# Editing a minibinder against a bacterial sigma factor

Our target is a bacterial RNA polymerase sigma factor, possibly just one domain of it.

Here is the target sequence: MLTKWEELRLVARCVAGDDRRAFERLVEEYQQPLRRFLLNLTMGNASLTDDLAQDTFLKAYLGLRSWQGVARFKTWLFRIAMNEYYGYLRRNREILPDDPPDSIPVDERVDTAGATEARLDVERCLSVLSANERAAVLLFYLEDKPLKEISRILDMPEGTVKSHLSRAKVKMAQVR

And here is the minibinder we start from: SIIEELKGLLEEYKTSKDKFLIINKMIVAAENYAESLEGERRKKTEEALQKFSKKYLKVVGDPEAFEIIAQELIDELAQ

Folding the sequences together gives this model.
Amino acid sequence: MLTKWEELRLVARCVAGDDRRAFERLVEEYQQPLRRFLLNLTMGNASLTDDLAQDTFLKAYLGLRSWQGVARFKTWLFRIAMNEYYGYLRRNREILPDDPPDSIPVDERVDTAGATEARLDVERCLSVLSANERAAVLLFYLEDKPLKEISRILDMPEGTVKSHLSRAKVKMAQVR
Amino acid sequence: SIIEELKGLLEEYKTSKDKFLIINKMIVAAENYAESLEGERRKKTEEALQKFSKKYLKVVGDPEAFEIIAQELIDELAQ
């Protein structure tokens, strides 16, 4: 796990030292957490997850001077990822809804011997949520982020985050 | 020298429109200096840089506080 000052020093090597190896170290640290978050956010769409993760790291690299150490690098990276995801949803709204179809996981989950009951329950709960509710739930429960950090990642007031979490809890409690 | 380089960067910082770039240049310069050293001097230089980095993260967005901690780094390396 990188400390805040290790993040600062790696970013300094990228920005002032033109050191791509330093950026690769940041990718190595954050690639797995980012892909896990995006996979849950896209409700198992691996192809979209890979595309969003790649675009997120590319934009993080190109915009690295915008990270000034105010937030942890992971927080800043996840904000870029959310911007990419919302951009995707806007571009694809006429063709595909941003919520999953009612029938998506049934047949694949039945055939998958390695799927855990906990993973299937999480996917059911996520499928009833709006995009904002799903993002808030994942950041709060999966990523264990405080509301202030979620507010920064989602670019919304803490009160709005609380409202999304409250509505999500009601919806998820009705899932059986 | 590293002292002259850091002092020049600190003066540039005071008027720079891209202050974060100057901060990053100071970090890289101090790291490259530390890598040119061996033994106890390298260890002391790396400790000074770590101390500076931790202090910077507490004062992000405060230019006057940065000048103080940057001068502290310069003073430590001048020993």

Every structure and binding effect we discuss is predicted by computation rather than measured.

## Q50E

We begin in the binder's third helix with Q50E, and this variant is predicted to bind more strongly than the starting design. The glutamine rests against the target's W5, and so does the glutamate that replaces it.

We have swapped an amide for a negative charge while keeping nearly the same shape. That charge might suit a target helix bearing K4 and R9, but no new salt bridge appears, so the contacts leave the gain unexplained. We keep E50, and this design becomes the parent sequence, the one we edit and compare against.

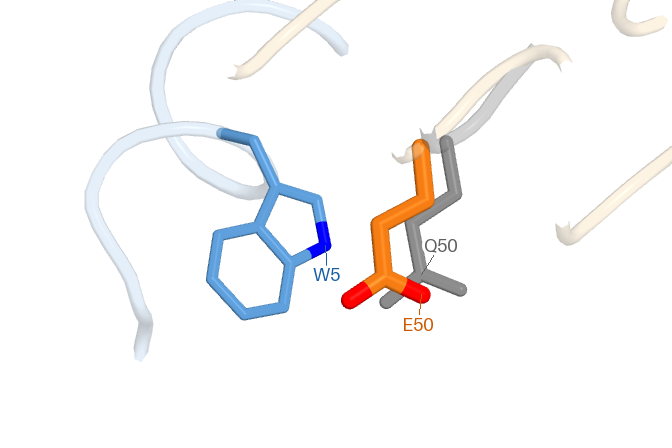
Q50E beside the target's W5, with the old side chain in gray, the new one in orange and the target in blue. Here and below, any dashes link polar atoms that lie close in one sampled model; the discussion ignores those that don't recur across predictions.

## E31Y

As modelled, E31Y in the second helix leaves the binder holding the target far less tightly. In the parent sequence, E31 lies against the target's R9 and R13 and forms salt bridges with both. With tyrosine there, the prediction cannot settle on a reliable arrangement of the two proteins.

So we have no new contacts to interpret, but we can see what is taken away. A carboxylate complements a pair of arginines, whereas tyrosine is neutral and much bulkier. The lost charge pairing is the likely cause, perhaps made worse by crowding. E31 stays.

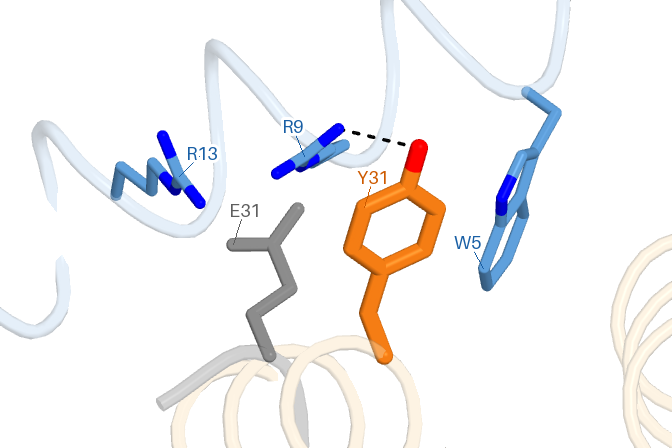
E31Y with the target's W5, R9 and R13.

## D62N

Against the parent sequence, the D62N variant roughly ties on predicted affinity. This position lies in the loop after the binder's third helix, and neither aspartate nor asparagine makes lasting contact with the target. Removing a charge here seems to matter little, and we leave D62 in place.

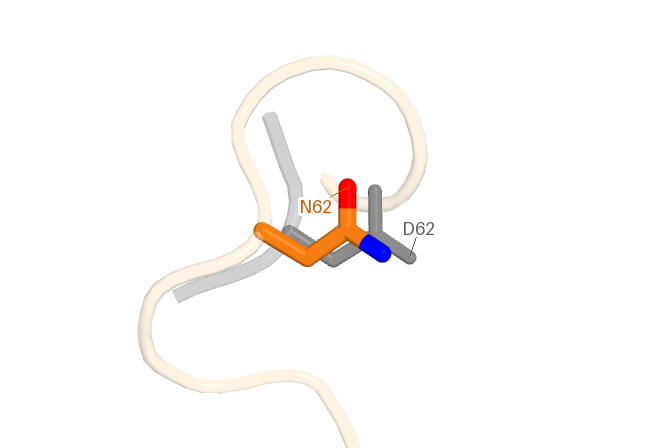
D62N, with no target residue near enough to be drawn.

## N32R

The N32R variant, edited in the second helix, is expected to bind more strongly. The asparagine only grazes the target's R13, and the arginine finds no consistent partner in this comparison. Elsewhere, the binder's F20 picks up the target's V11, while the binder's V28 loses touch with R13.

Those shifts suggest a small resettling of the interface, though they do not clearly explain the gain. Arginine also favors a helix more than asparagine does, so it may help by steadying the binder itself. R32 joins E50 in the parent sequence.

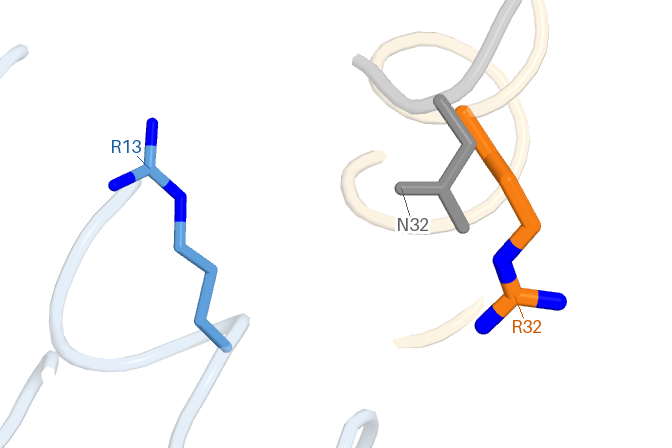
N32R near the target's R13.

## N24D

N24D, also in the second helix, is predicted to leave the binder gripping the target far less tightly. N24 sits against the target's A12 and V15. The aspartate instead lies against R9 and forms salt bridges with R9 and R13, and the whole binder adopts a different pose.

Notice that new salt bridges can accompany a much poorer design. A12 and V15 are nonpolar and offer a charge nothing in return for the water it must shed. A reasonable inference is that this patch accepts a neutral amide but not a carboxylate, which favors another placement near the arginines. We keep N24.

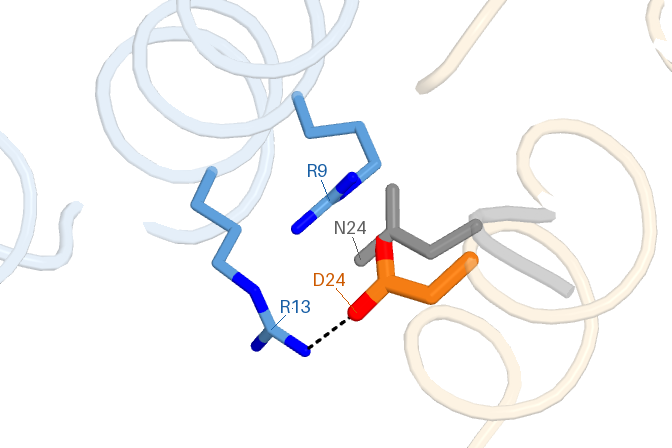
N24D with the target's R9 and R13, the old binder laid onto the new pose.

## S53G

Against the parent sequence, the S53G variant wins on predicted affinity. The serine, in the third helix, makes only glancing contact with the target's W5, L8 and R9, and the glycine just brushes W5 and L8. The more telling change is next door, where the binder's I27 and L49 both leave R9 and settle against W5.

Glycine usually costs a helix some stability. Here, removing the side chain may make room for the tryptophan to nestle among hydrophobic neighbors. We carry G53 forward, together with E50 and R32.

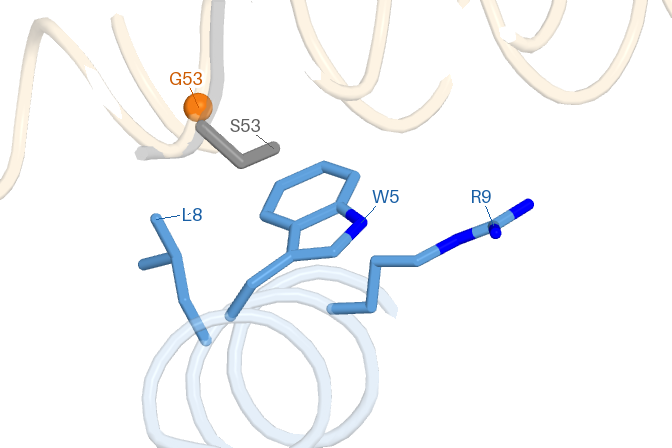
S53G with the target's W5, L8 and R9.

## L57E

The L57E variant, edited late in the third helix, is predicted to bind less strongly. The leucine reaches across the target's K4, W5, L8 and G69. Glutamate keeps K4 and W5 and adds a hydrogen bond to the W5 backbone, but gives up L8 and G69.

The change spreads through the interface. The binder's L21 meets the target's R65, its F52 meets W5, and its E50 forms a salt bridge with R9. Meanwhile, the binder's F20 leaves the target's V11, its N24 leaves V15, and its K25 leaves A16. A charge in this largely nonpolar spot seems to cost more than the new contacts repay, so L57 stays.

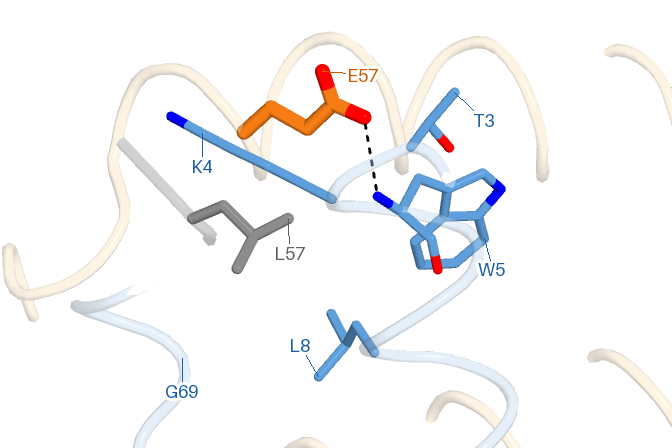
L57E with the target's T3, K4, W5, L8 and G69.

## P63D

As modelled, P63D leaves the binder holding the target about as tightly as before. We are at the start of the fourth helix, where neither residue engages the target. Both proline and aspartate are comfortable at the beginning of a helix, which may be why the exchange is tolerated. The parent sequence keeps P63.

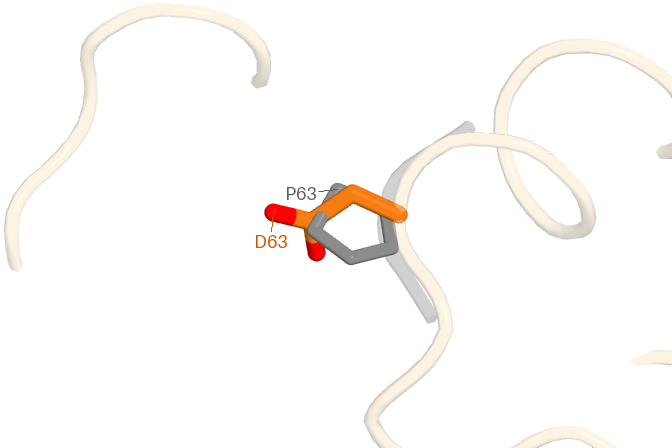
P63D, with no target residue close enough to show.

## D62N, with R32 and G53 present

Against the current parent sequence, the D62N variant again comes out about level on predicted affinity. The loop residue still has no regular partner on the target in either form, so the intervening edits seem not to have given it a role. We stay with aspartate.

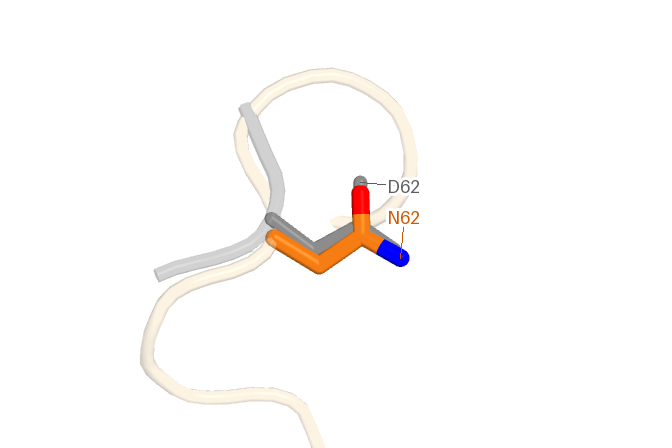
D62N, with no target residue within drawing range.

## L57A

The L57A variant is expected to bind about as strongly as the parent sequence. Alanine retains the target's K4 and W5 but loses L8 and G69. The binder's D18 also loses its salt bridge with the target's R65, its F20 loses V11, and its I27 loses L8. In exchange, the binder gathers around W5, with a hydrogen bond from E50 and new contacts from F52 and Y56.

Compare this with glutamate. Both replacements give up L8 and G69, yet only glutamate carries a predicted penalty. That points toward its charge, more than the missing leucine bulk, as the trouble. With no gain from alanine, we retain L57.

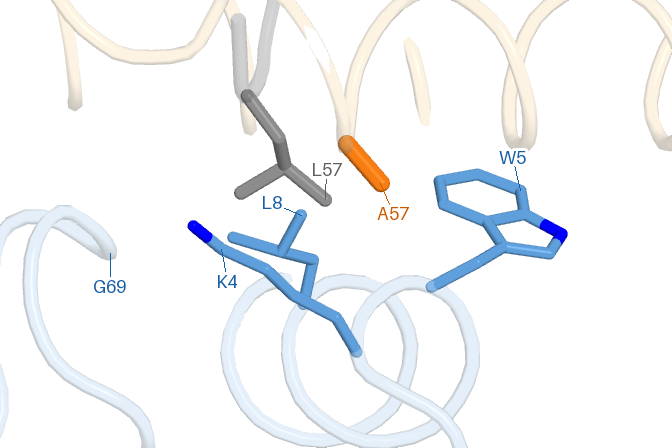
L57A with the target's K4, W5, L8 and G69.

## L77I

L77I is predicted to leave the binder attached about as tightly. This residue is near the end of the fourth helix, and neither side chain has a stable contact with the target. One hydrophobic residue replaces another of the same size away from the interface, and we do not adopt the edit.

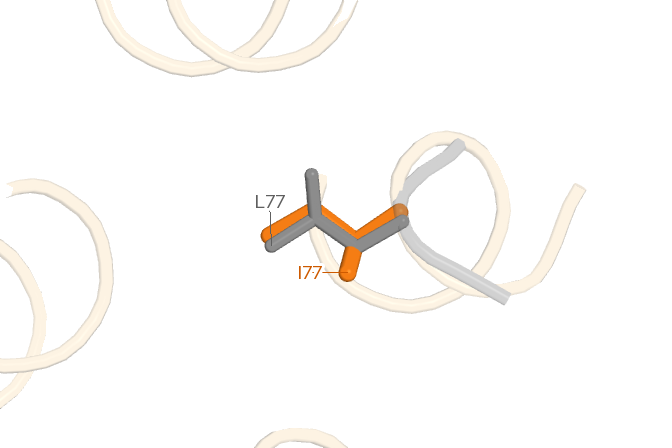
L77I, with no target residue near enough to appear.

## L57P

Against the parent sequence, the L57P variant loses heavily on predicted affinity. Where leucine touches the target's K4, W5, L8 and G69, proline only skims G69. The binder's K25 also comes away from the target's A16, and its E50 from W5.

Since alanine is tolerated, small size is unlikely to be the explanation. Proline cannot donate the backbone hydrogen bond a helix needs, so it probably distorts the stretch that faces W5. Leucine remains.

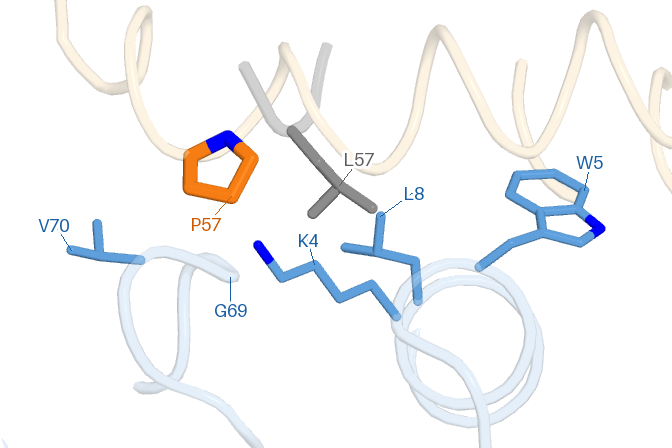
L57P with the target's K4, W5, L8, G69 and V70.

## E46I

The E46I variant, edited in the third helix, is predicted to bind about as strongly. E46 forms a salt bridge with the target's R9, while isoleucine makes no persistent contact.

So this salt bridge looks dispensable, in contrast to what we infer at position 31. Perhaps E31 already gives R9 the countercharge it needs. The parent sequence keeps E46.

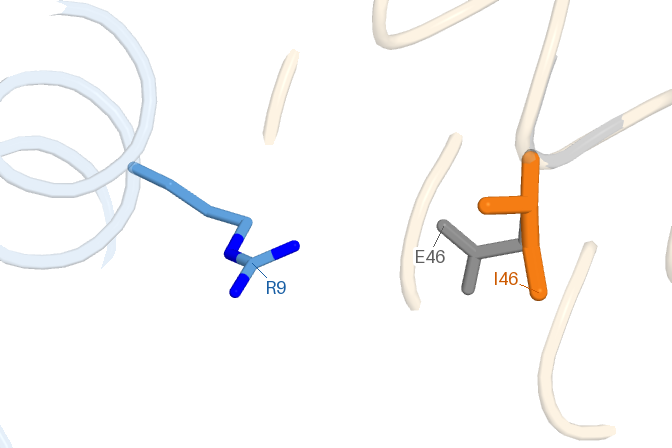
E46I near the target's R9.

## E50I

As computed, E50I leaves the binder's hold on the target about the same. Glutamate and isoleucine both lie against the target's W5, as the original glutamine does.

This should make us cautious about crediting the earlier Q50E gain to charge, because an uncharged side chain does about as well in the present background. Either one can offer the tryptophan a carbon surface to rest on. We continue with E50.

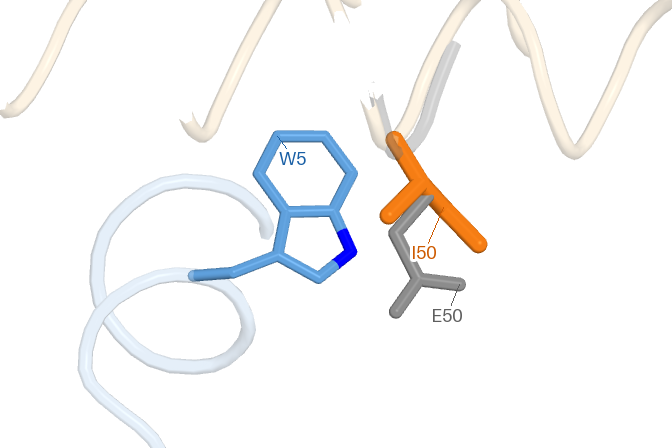
E50I beside the target's W5.

## L49A

Against the parent sequence, the L49A variant is roughly even on predicted affinity. The leucine, in the third helix, leans on the target's W5, which alanine hardly reaches. The binder's Y56 also loses its contact with the target's L8.

W5 has several other binder residues around it, which may explain why one can shrink at little cost. It also suggests that L49's contact with W5 is not essential to the benefit of G53. We leave L49 as it is.

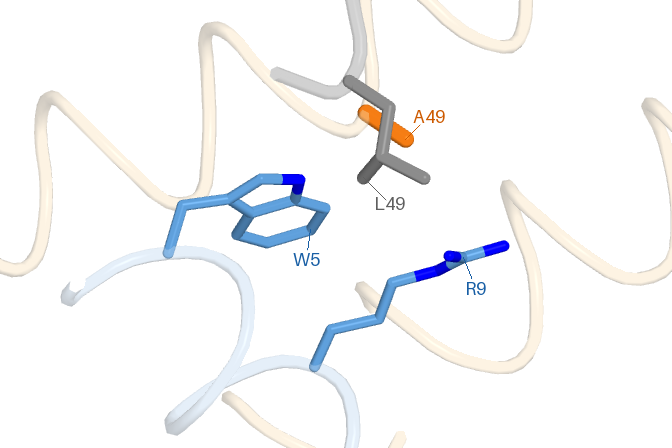
L49A with the target's W5 and R9.

## Y56E

The Y56E variant, again in the third helix, is expected to bind about as strongly. The tyrosine rests on the target's L8 and hydrogen bonds to the backbone of Q68. Glutamate loses that bond and has only a faint contact with L8, and the binder's F20 slips away from the target's V11.

We might expect those losses to hurt, and the contacts do not tell us why the prediction holds steady. Y56 stays.

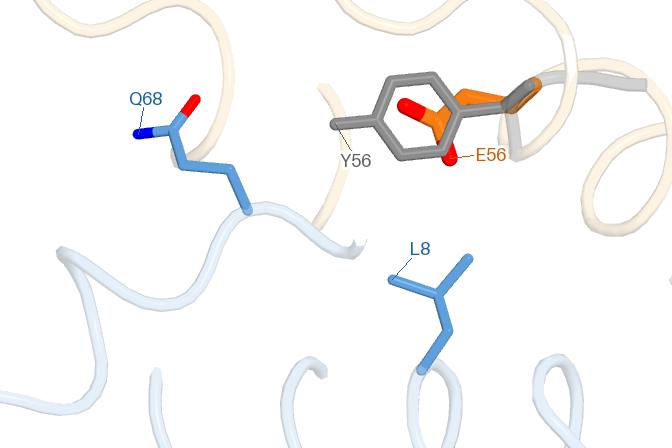
Y56E with the target's L8 and Q68.

## The resulting design

The best design overall carries Q50E, N32R and S53G, and it is predicted to bind far more strongly than our starting point.

Here is its sequence: SIIEELKGLLEEYKTSKDKFLIINKMIVAAERYAESLEGERRKKTEEALEKFGKKYLKVVGDPEAFEIIAQELIDELAQ

Its interface is modelled with confidence. The binder's second and third helices cover the target's helical face from K4 to A16, along with R65 and the loop that follows it. In this model, the binder's R32 does find a partner, hydrogen bonding to the backbone of the target's G17.

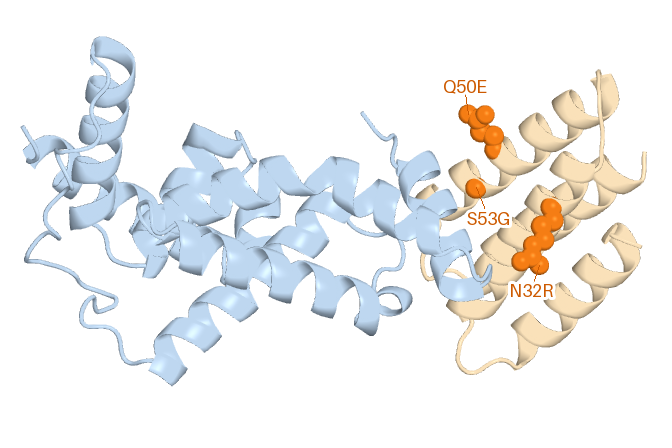
The whole final complex, with the target in pale blue, the binder in pale orange and the side chains that differ from the start as orange spheres.

## What this target wants from a binder

The predictions favor an acidic residue at binder position 31, facing the target's R9 and R13, and a neutral one such as asparagine at 24, over A12 and V15. Arginine is preferred to asparagine at 32, for reasons that remain uncertain.

Around the target's W5 and L8, they favor a largely nonpolar surface with room for the tryptophan. That means glycine at binder position 53, leucine or alanine at 57, and glutamate or isoleucine at 50. The binder's F20, I27 and V28 supply hydrophobic contacts in the model, although no edit tests them.

The predictions tolerate the individual replacements at 46, 49 and 56, despite the contacts lost, and those away from the interface at 62, 63 and 77. What they warn against is trading the acid at 31 for a bulky neutral ring, putting a negative charge at 24 or 57, and interrupting the third helix with proline at 57.